Engineer: The target is a bacterial LuxR family transcriptional regulator: MSKLLLIDDHPVFRCGLAALIEAEADLKICGEAESVSTALQLIPKLKPDMLVLDLLLAEGDGLQLLKHLRAQGSKLPILVMSMYDEQLFAERVIKAGANGYINKTDTISHIVPAIRRVLQGRIYVSDAMADTLLQSNFNHKSPQHLSGEAKLTDRELEVYMMLGKGYSTKRIASELNLSSKTIDSHKEHIKEKLAITDNNSLIHHAVTWMMTK

The starting design is a 94-residue minibinder: SPALILEFQLLIGMLSQLAKKNPRPFRRNLRRLRRVAREEIEDEDGEDYEFLIDFIDEVEDAFEEHGGDDFANFDADDFADLFDAAARRRRRRQ

Backbone model:
Amino acid sequence: MSKLLLIDDHPVFRCGLAALIEAEADLKICGEAESVSTALQLIPKLKPDMLVLDLLLAEGDGLQLLKHLRAQGSKLPILVMSMYDEQLFAERVIKAGANGYINKTDTISHIVPAIRRVLQGRIYVSDAMADTLLQSNFNHKSPQHLSGEAKLTDRELEVYMMLGKGYSTKRIASELNLSSKTIDSHKEHIKEKLAITDNNSLIHHAVTWMMTK
Amino acid sequence: SPALILEFQLLIGMLSQLAKKNPRPFRRNLRRLRRVAREEIEDEDGEDYEFLIDFIDEVEDAFEEHGGDDFANFDADDFADLFDAAARRRRRRQ
């Protein structure tokens, strides 16, 4: 019996996903969390065998949670799920220490096989992404050959997503344990990389981007 | 909203897989989904979740009418038809 902690802030989706997973006799949902803070409290209490982690959380950032656990030395298997473009995010989360990435639109057919692969100590990604990672992950590509949001560093992308959630510079700085000056510097780099001229346009682009994902 | 539409589409697929794979606990899972959706009506975006409850009611009615074996053959199109039926029922009530 493998114990899973589901981390997703969308209660109806989370409930349906839990039912699908628990239809397997060898899998159990030992807990659920809607936020990074609740997840961090539950992990040592419940001692799950694996996390299923949504990147898009209303309170906190799933990528931030992943990085935090790995910075603390945790080897806990983590399958990331997300509505975000796989081409943009799967490589980033695997490099950050995730053990797999699944798009939420694929969960119906693939979540159980993905969970089992990760529990066996293997990496799960889609076949298309596996081909992409084999072609590129052993030879890092220059950011200058990328376009759009793919040009953003992980930190810049985190800042961009928080802007899309409507967070102020002060709140972003607090969440990331950085100064407001550092966040302003990230905002300037994002504008440069995305060819955006001012902060109001940056906020508009970030909000629009989040709404279409 | 586009995000909520996608969630409903994912839920339709999950209900189809649950019905096919595990028909016996299916009614219990529907009751749980309904309870969770009802809690969201009270807290946020209530009209979309009211509709979701009407949809869950249509699915439950279909499950009672057809039984587990016949219901296990429902596909995504069958659930989409129940979705449309819920939309028609809701309009008539208003």

How does it sit?

Analyst: Every structure and outcome here is computed, with designs judged by a predicted interface score rather than by experiment. Binder helix 1 lays L6, L10, M14, Q17 and L18 across a mostly nonpolar surface that includes target F13, A19, L20, M83 and I108. Binder E7 hydrogen-bonds to target H10, and binder K21 forms a salt bridge with target E24. Helices 2 and 3 gather around target P11, V12 and C15. This design is our first reference.

Engineer: Round one is L10I. That leucine rests against target F13 and T105. What happens?

Analyst: It is predicted to be tolerated, and the reference stays. Isoleucine keeps target F13 and trades T105 for I108, apparently an even exchange.

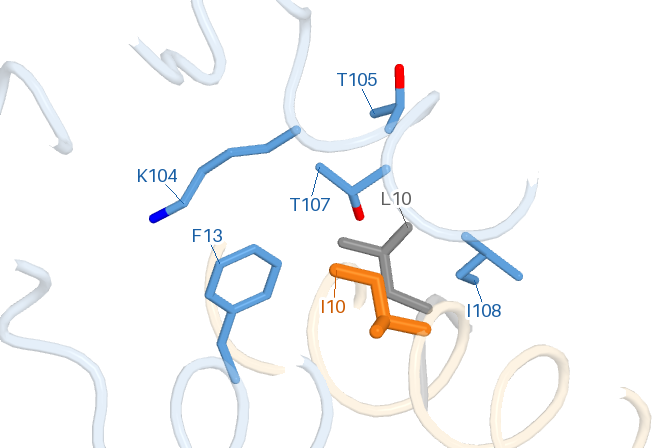
Binder L10I is shown with target F13, T105 and I108, with the old side chain gray, the new one orange and target residues blue. Here and below, any dashes link polar atoms that lie close in one sampled model; some don't hold up in repeat predictions, and the text doesn't count them.

Engineer: What about E7Q with M14L? Binder E7 bonds to target H10, while M14 lies against target F13, G16 and L17.

Analyst: The pair scores level with the reference and is not kept. Q7 loses the hydrogen bond, while L14 keeps methionine's partners and adds target I108. The effects may offset each other.

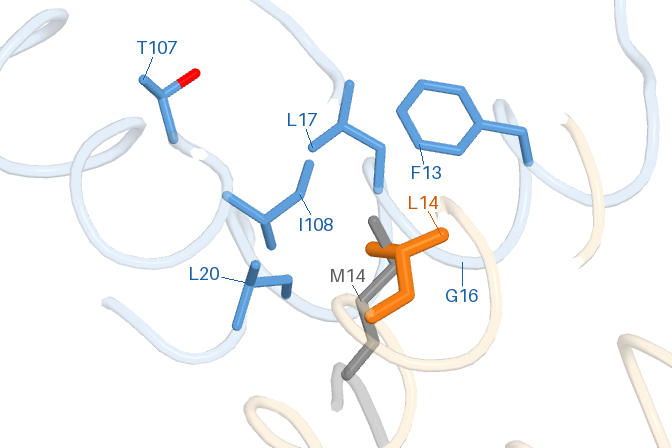
Binder M14L is shown with target F13, G16, L17 and I108.

Engineer: Round three combines E7Q, L10I, M14Q and D70A. The first three sites meet target H10, F13 and their neighbours; D70, in helix 4, has no lasting partner.

Analyst: Predicted affinity is far lower, and the binder cannot be placed reliably. I suspect M14Q, which puts a polar amide on a nonpolar patch, since E7Q and L10I each appear in tolerated designs. It is not isolated, though.

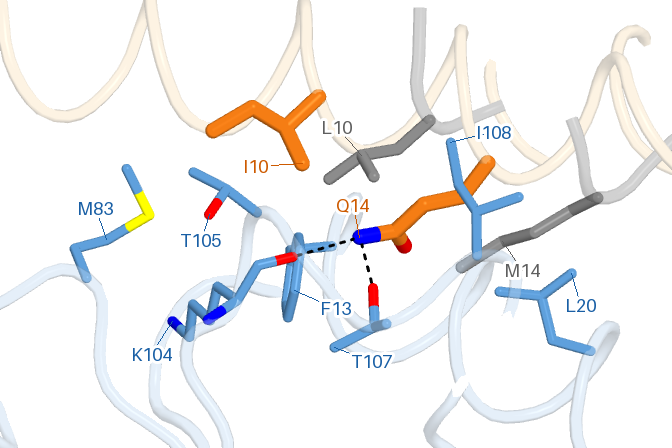
Binder M14Q and L10I are shown with target F13, L20, M83 and I108.

Engineer: And E7M with R32K? E7 has its bond to target H10, and R32, in helix 2, touches target C15 and pairs with target E32.

Analyst: The score hardly moves, so neither is kept. The hydrogen bond and salt bridge go, but K32 still meets target C15, and M7 finds target V12 and F13. Nonpolar contact may make up the difference.

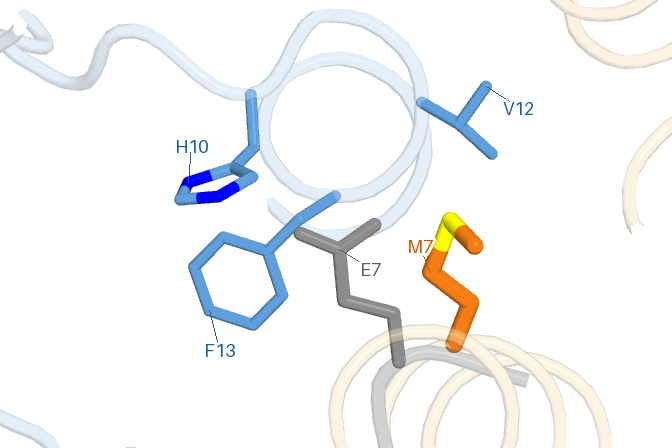
Binder E7M is shown with target H10, V12 and F13.

Engineer: Round five brings P2A, L6R, M14L and P25K. Neither proline has a steady partner, L6 touches target M83 and T105, and M14 covers the target's F13 patch.

Analyst: That is a predicted gain, and all four enter the new reference. R6 keeps target M83 and hydrogen-bonds to the backbone of target K213. L14 meets target F13 and G16, A2 grazes target M211, and K25 makes no lasting contact. Arginine's long stem and hydrogen-bonding tip plausibly help, but the credit cannot be divided.

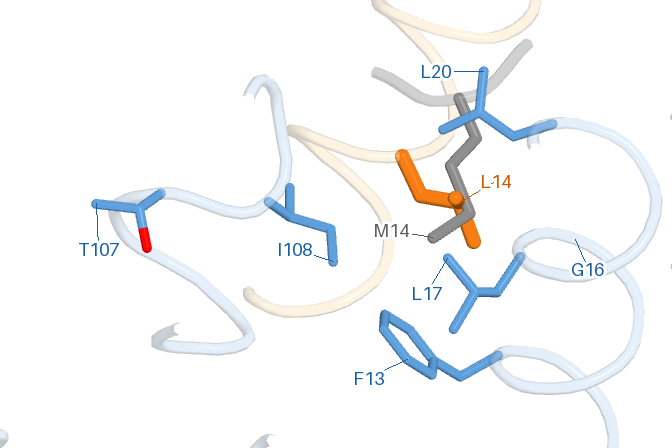
Binder M14L is shown with target F13, G16, L17 and L20.

Engineer: On that reference, take L10S, L11M, L18M and L33W. In order, those leucines meet the target at M83, K104 and T105; faintly at V12; at A19 and L20; and at V12 and C15.

Analyst: The design scores far below the reference, with no dependable binding position. Serine removes nonpolar surface and tryptophan may crowd the interface, but any of the four could contribute.

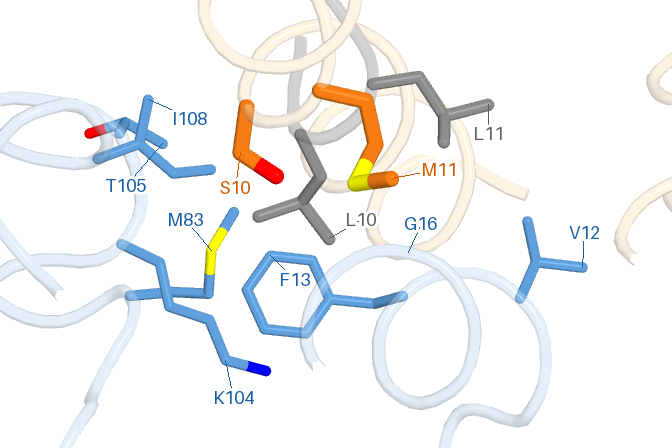
Binder L10S and L11M are shown with target V12, F13, M83 and K104.

Engineer: How about R6V, L11M, L14E and N29E? R6 reaches target M83 and K213, L14 covers target F13 and G16, and L11 and N29 brush target V12 and A19 respectively.

Analyst: A large predicted loss follows, and the placement becomes uncertain. Burying a charge at position 14 is a likely cost, echoing the round with M14Q. Valine also cannot make arginine's side-chain hydrogen bond.

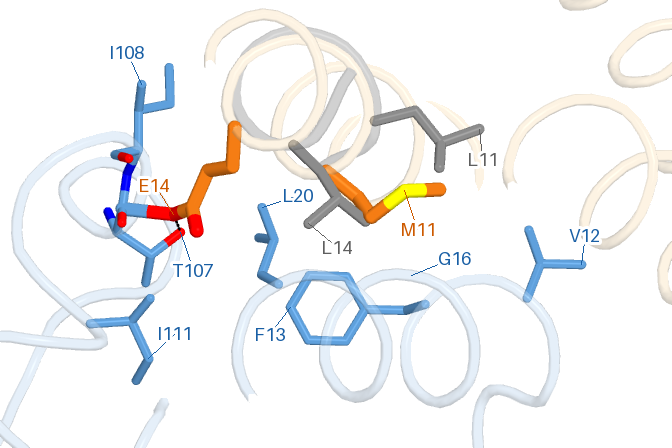
Binder L14E and L11M are shown with target V12, F13, G16 and L20.

Engineer: Round eight pairs E7Q with N29T. In this reference, E7 only skims target H10 and V12, and N29 skims target A19.

Analyst: Predicted affinity is higher, and both are carried forward. Q7 settles against target H10 and hydrogen-bonds to target K104, while T29 sits more firmly on target A19. Either could help. Q7 makes no such bond in round two, so its value may depend on its surroundings.

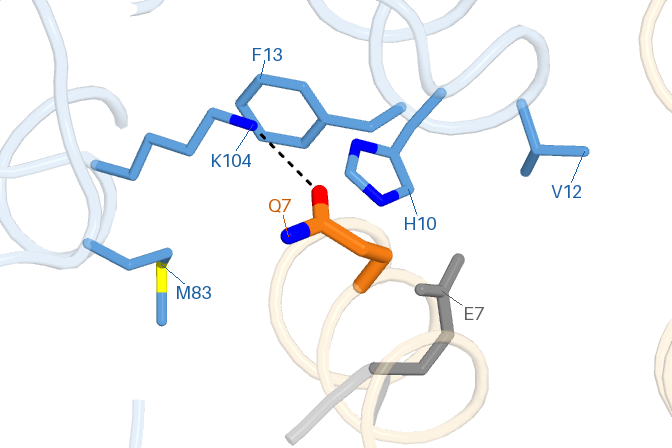
Binder E7Q is shown with target H10, V12 and K104.

Engineer: What does L33F do alone? That helix 2 leucine contacts target V12 and C15.

Analyst: It is far inferior by the score, and no clear complex emerges. Both side chains are hydrophobic, so shape is the likely problem: a rigid ring may not fit where leucine does.

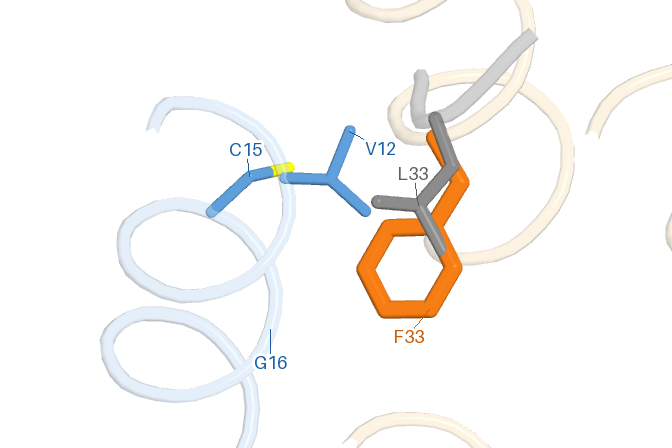
Binder L33F is shown with target V12, C15 and G16.

Engineer: Next come L10Q and Q17M. L10 now touches target F13, M83, K104 and T105, and Q17 lies against target L20 and I108.

Analyst: The pair is predicted to be severely damaging, leaving no trustworthy contacts to read. A polar amide probably suits the site between target F13 and M83 poorly, although Q17M may share the blame.

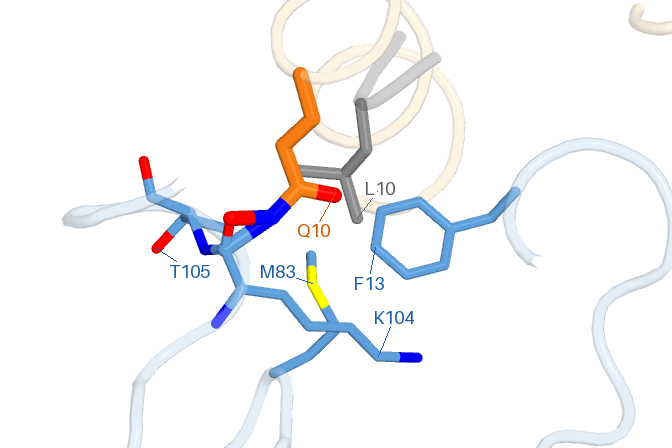
Binder L10Q is shown with target F13, M83, K104 and T105.

Engineer: And Q17E alone, at that same spot beside target L20 and I108?

Analyst: Predicted affinity is essentially unchanged, so glutamine stays. Glutamate keeps both partners, perhaps because the similar stem does the packing while the charged tip stays in water.

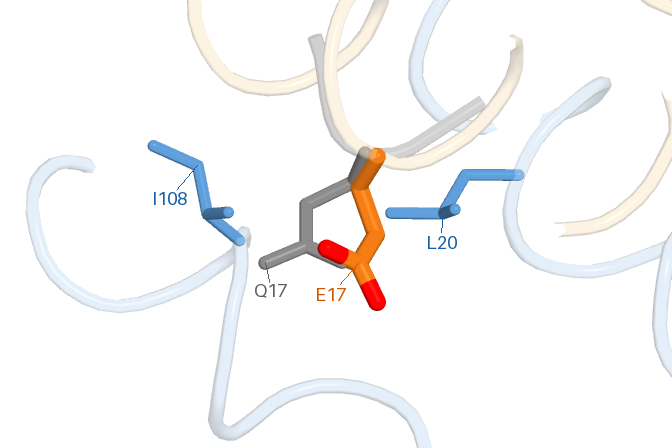
Binder Q17E is shown with target L20 and I108.

Engineer: Round twelve is L11D with R32K. L11 now leans on target V12, and R32 on target C15.

Analyst: It scores far below the reference and has no settled position on the target. R32K is part of a tolerated pair in round four, which points toward L11D. Aspartate would probably shed water beside target V12 with nothing to balance its charge.

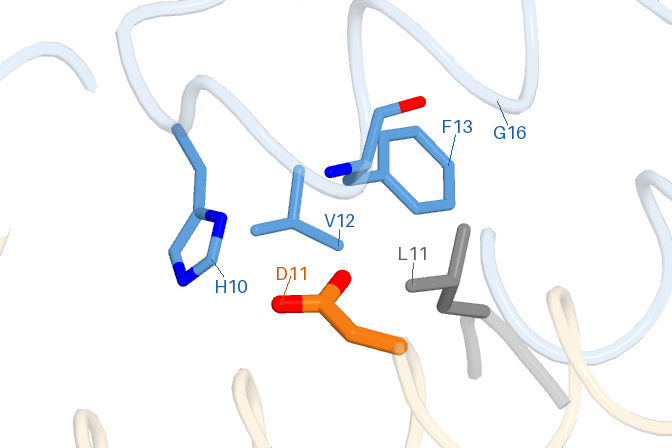
Binder L11D is shown with target H10, V12, F13 and G16.

Engineer: What of R6E with K25L? R6 touches target M83 and bonds to the target backbone at T212 and K213. K25 now lies along target A19, E22 and A23.

Analyst: The predicted loss is large. The binder still docks, but E6 keeps only target M83, and L25 only target A23. The bond from binder Q7 to target K104 also disappears. Glutamate cannot donate arginine's hydrogen bonds, and leucine removes a positive charge near target E22, so both may matter.

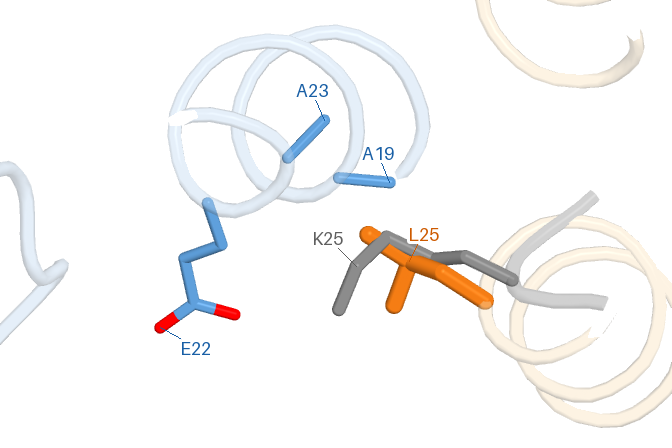
Binder K25L is shown with target A19, E22 and A23.

Engineer: Round fourteen is L10K, at the leucine surrounded by target F13, M83, K104 and T105.

Analyst: Predicted affinity is much lower, and the binding arrangement is unresolved. Lysine probably brings a charge into a largely nonpolar site, next to the target's own positive K104. Of the replacements here, only isoleucine appears in a tolerated design.

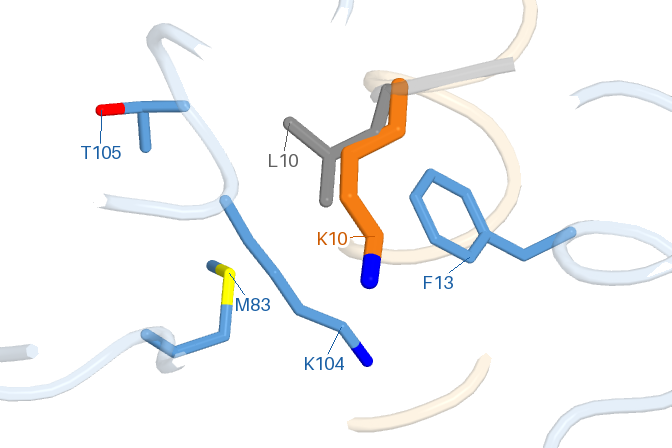
Binder L10K is shown with target F13, M83, K104 and T105.

Engineer: How do G13D and E40G fare? G13, in helix 1, just grazes target I108, and E40, in helix 2, touches target P11.

Analyst: Together they are far inferior by the score, without a reliable docking position. Aspartate may sit badly against nonpolar target I108, while glycine removes a contacting side chain and could loosen helix 2. The two effects cannot be separated.

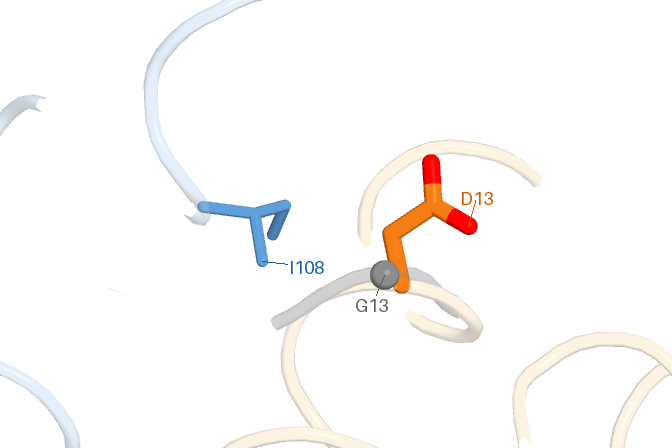
Binder G13D is shown with target I108.

Engineer: And G13I, at that same glycine by target I108?

Analyst: It scores above the reference and replaces it. I13 nestles against target I108 and S109. Binder Q17 shifts from target I108 to S109, bonding to its backbone, and L14 gains target L20, though L11 loses target V12. Isoleucine probably fills space that glycine leaves empty.

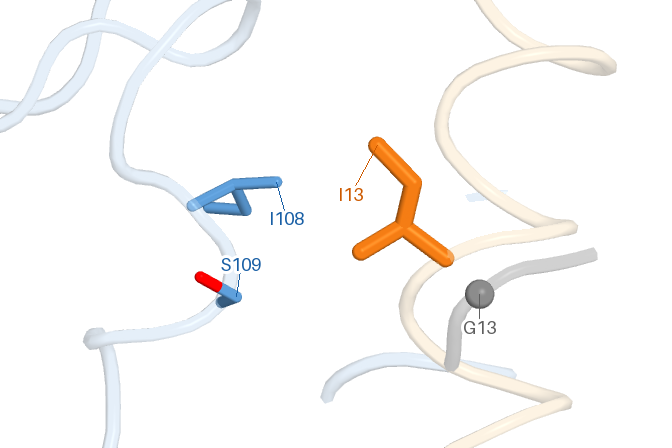
Binder G13I is shown with target I108 and S109.

Engineer: What about R32K by itself? The arginine rests on target C15.

Analyst: It is predicted to be neutral, and arginine stays. Lysine keeps the same contact, so either long, positive side chain seems to serve. That strengthens the case against L11D in round twelve.

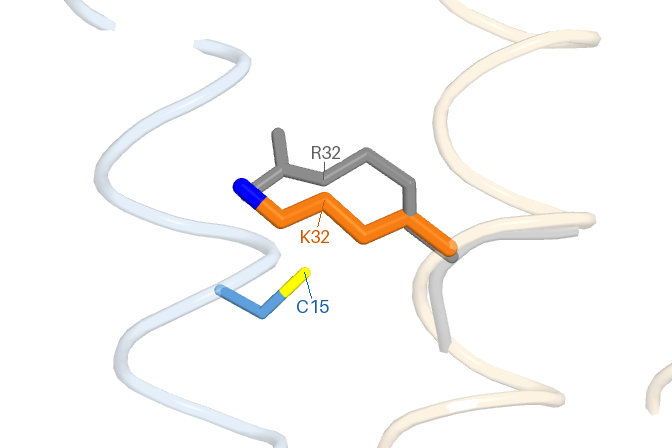
Binder R32K is shown with target C15.

Engineer: Which design comes out best overall?

Analyst: The one from round sixteen, which carries P2A, L6R, E7Q, G13I, M14L, P25K and N29T. It scores far above the start, with a confidently predicted interface: SAALIRQFQLLIILLSQLAKKNPRKFRRTLRRLRRVAREEIEDEDGEDYEFLIDFIDEVEDAFEEHGGDDFANFDADDFADLFDAAARRRRRRQ

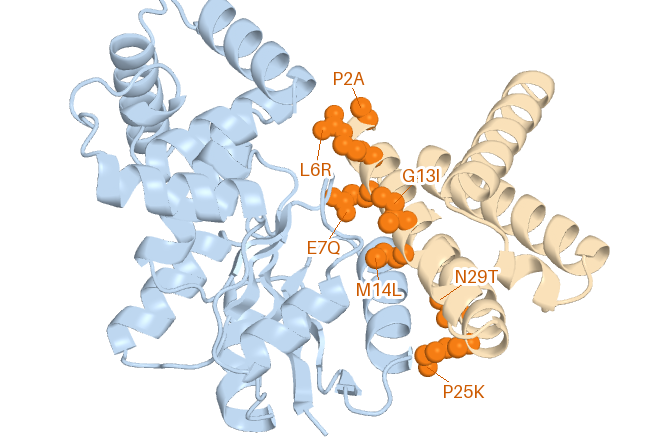
The whole final complex is shown with the target pale blue, the binder pale orange and side chains that differ from the start as orange spheres.

Engineer: So what does this target want from a binder?

Analyst: The predictions favor a nonpolar stripe on helix 1: leucine or isoleucine at 10 against target F13, isoleucine at 13 against target I108, and leucine or methionine at 14 over target F13 and L17. Binder L18 extends it across target A19 and L20. A second cluster, binder F8, L33, V36, Y49 and L52, surrounds target V12.

Around that core, they favor binder R6 near target M83 and the chain's end, Q7 bonding to target K104, T29 on target A19, and K21 and K25 near target E24 and E22. That evidence is softer, since none of these is changed alone. There is some latitude too, with glutamine or glutamate accepted at binder position 17, and arginine or lysine at 32.

The clearest things to avoid are lysine at binder position 10 and phenylalanine at 33. Combined mutations also caution against polar residues at 10 and 14, aspartate at 11 or 13, and giving up the positive charges at 6 and 25 together.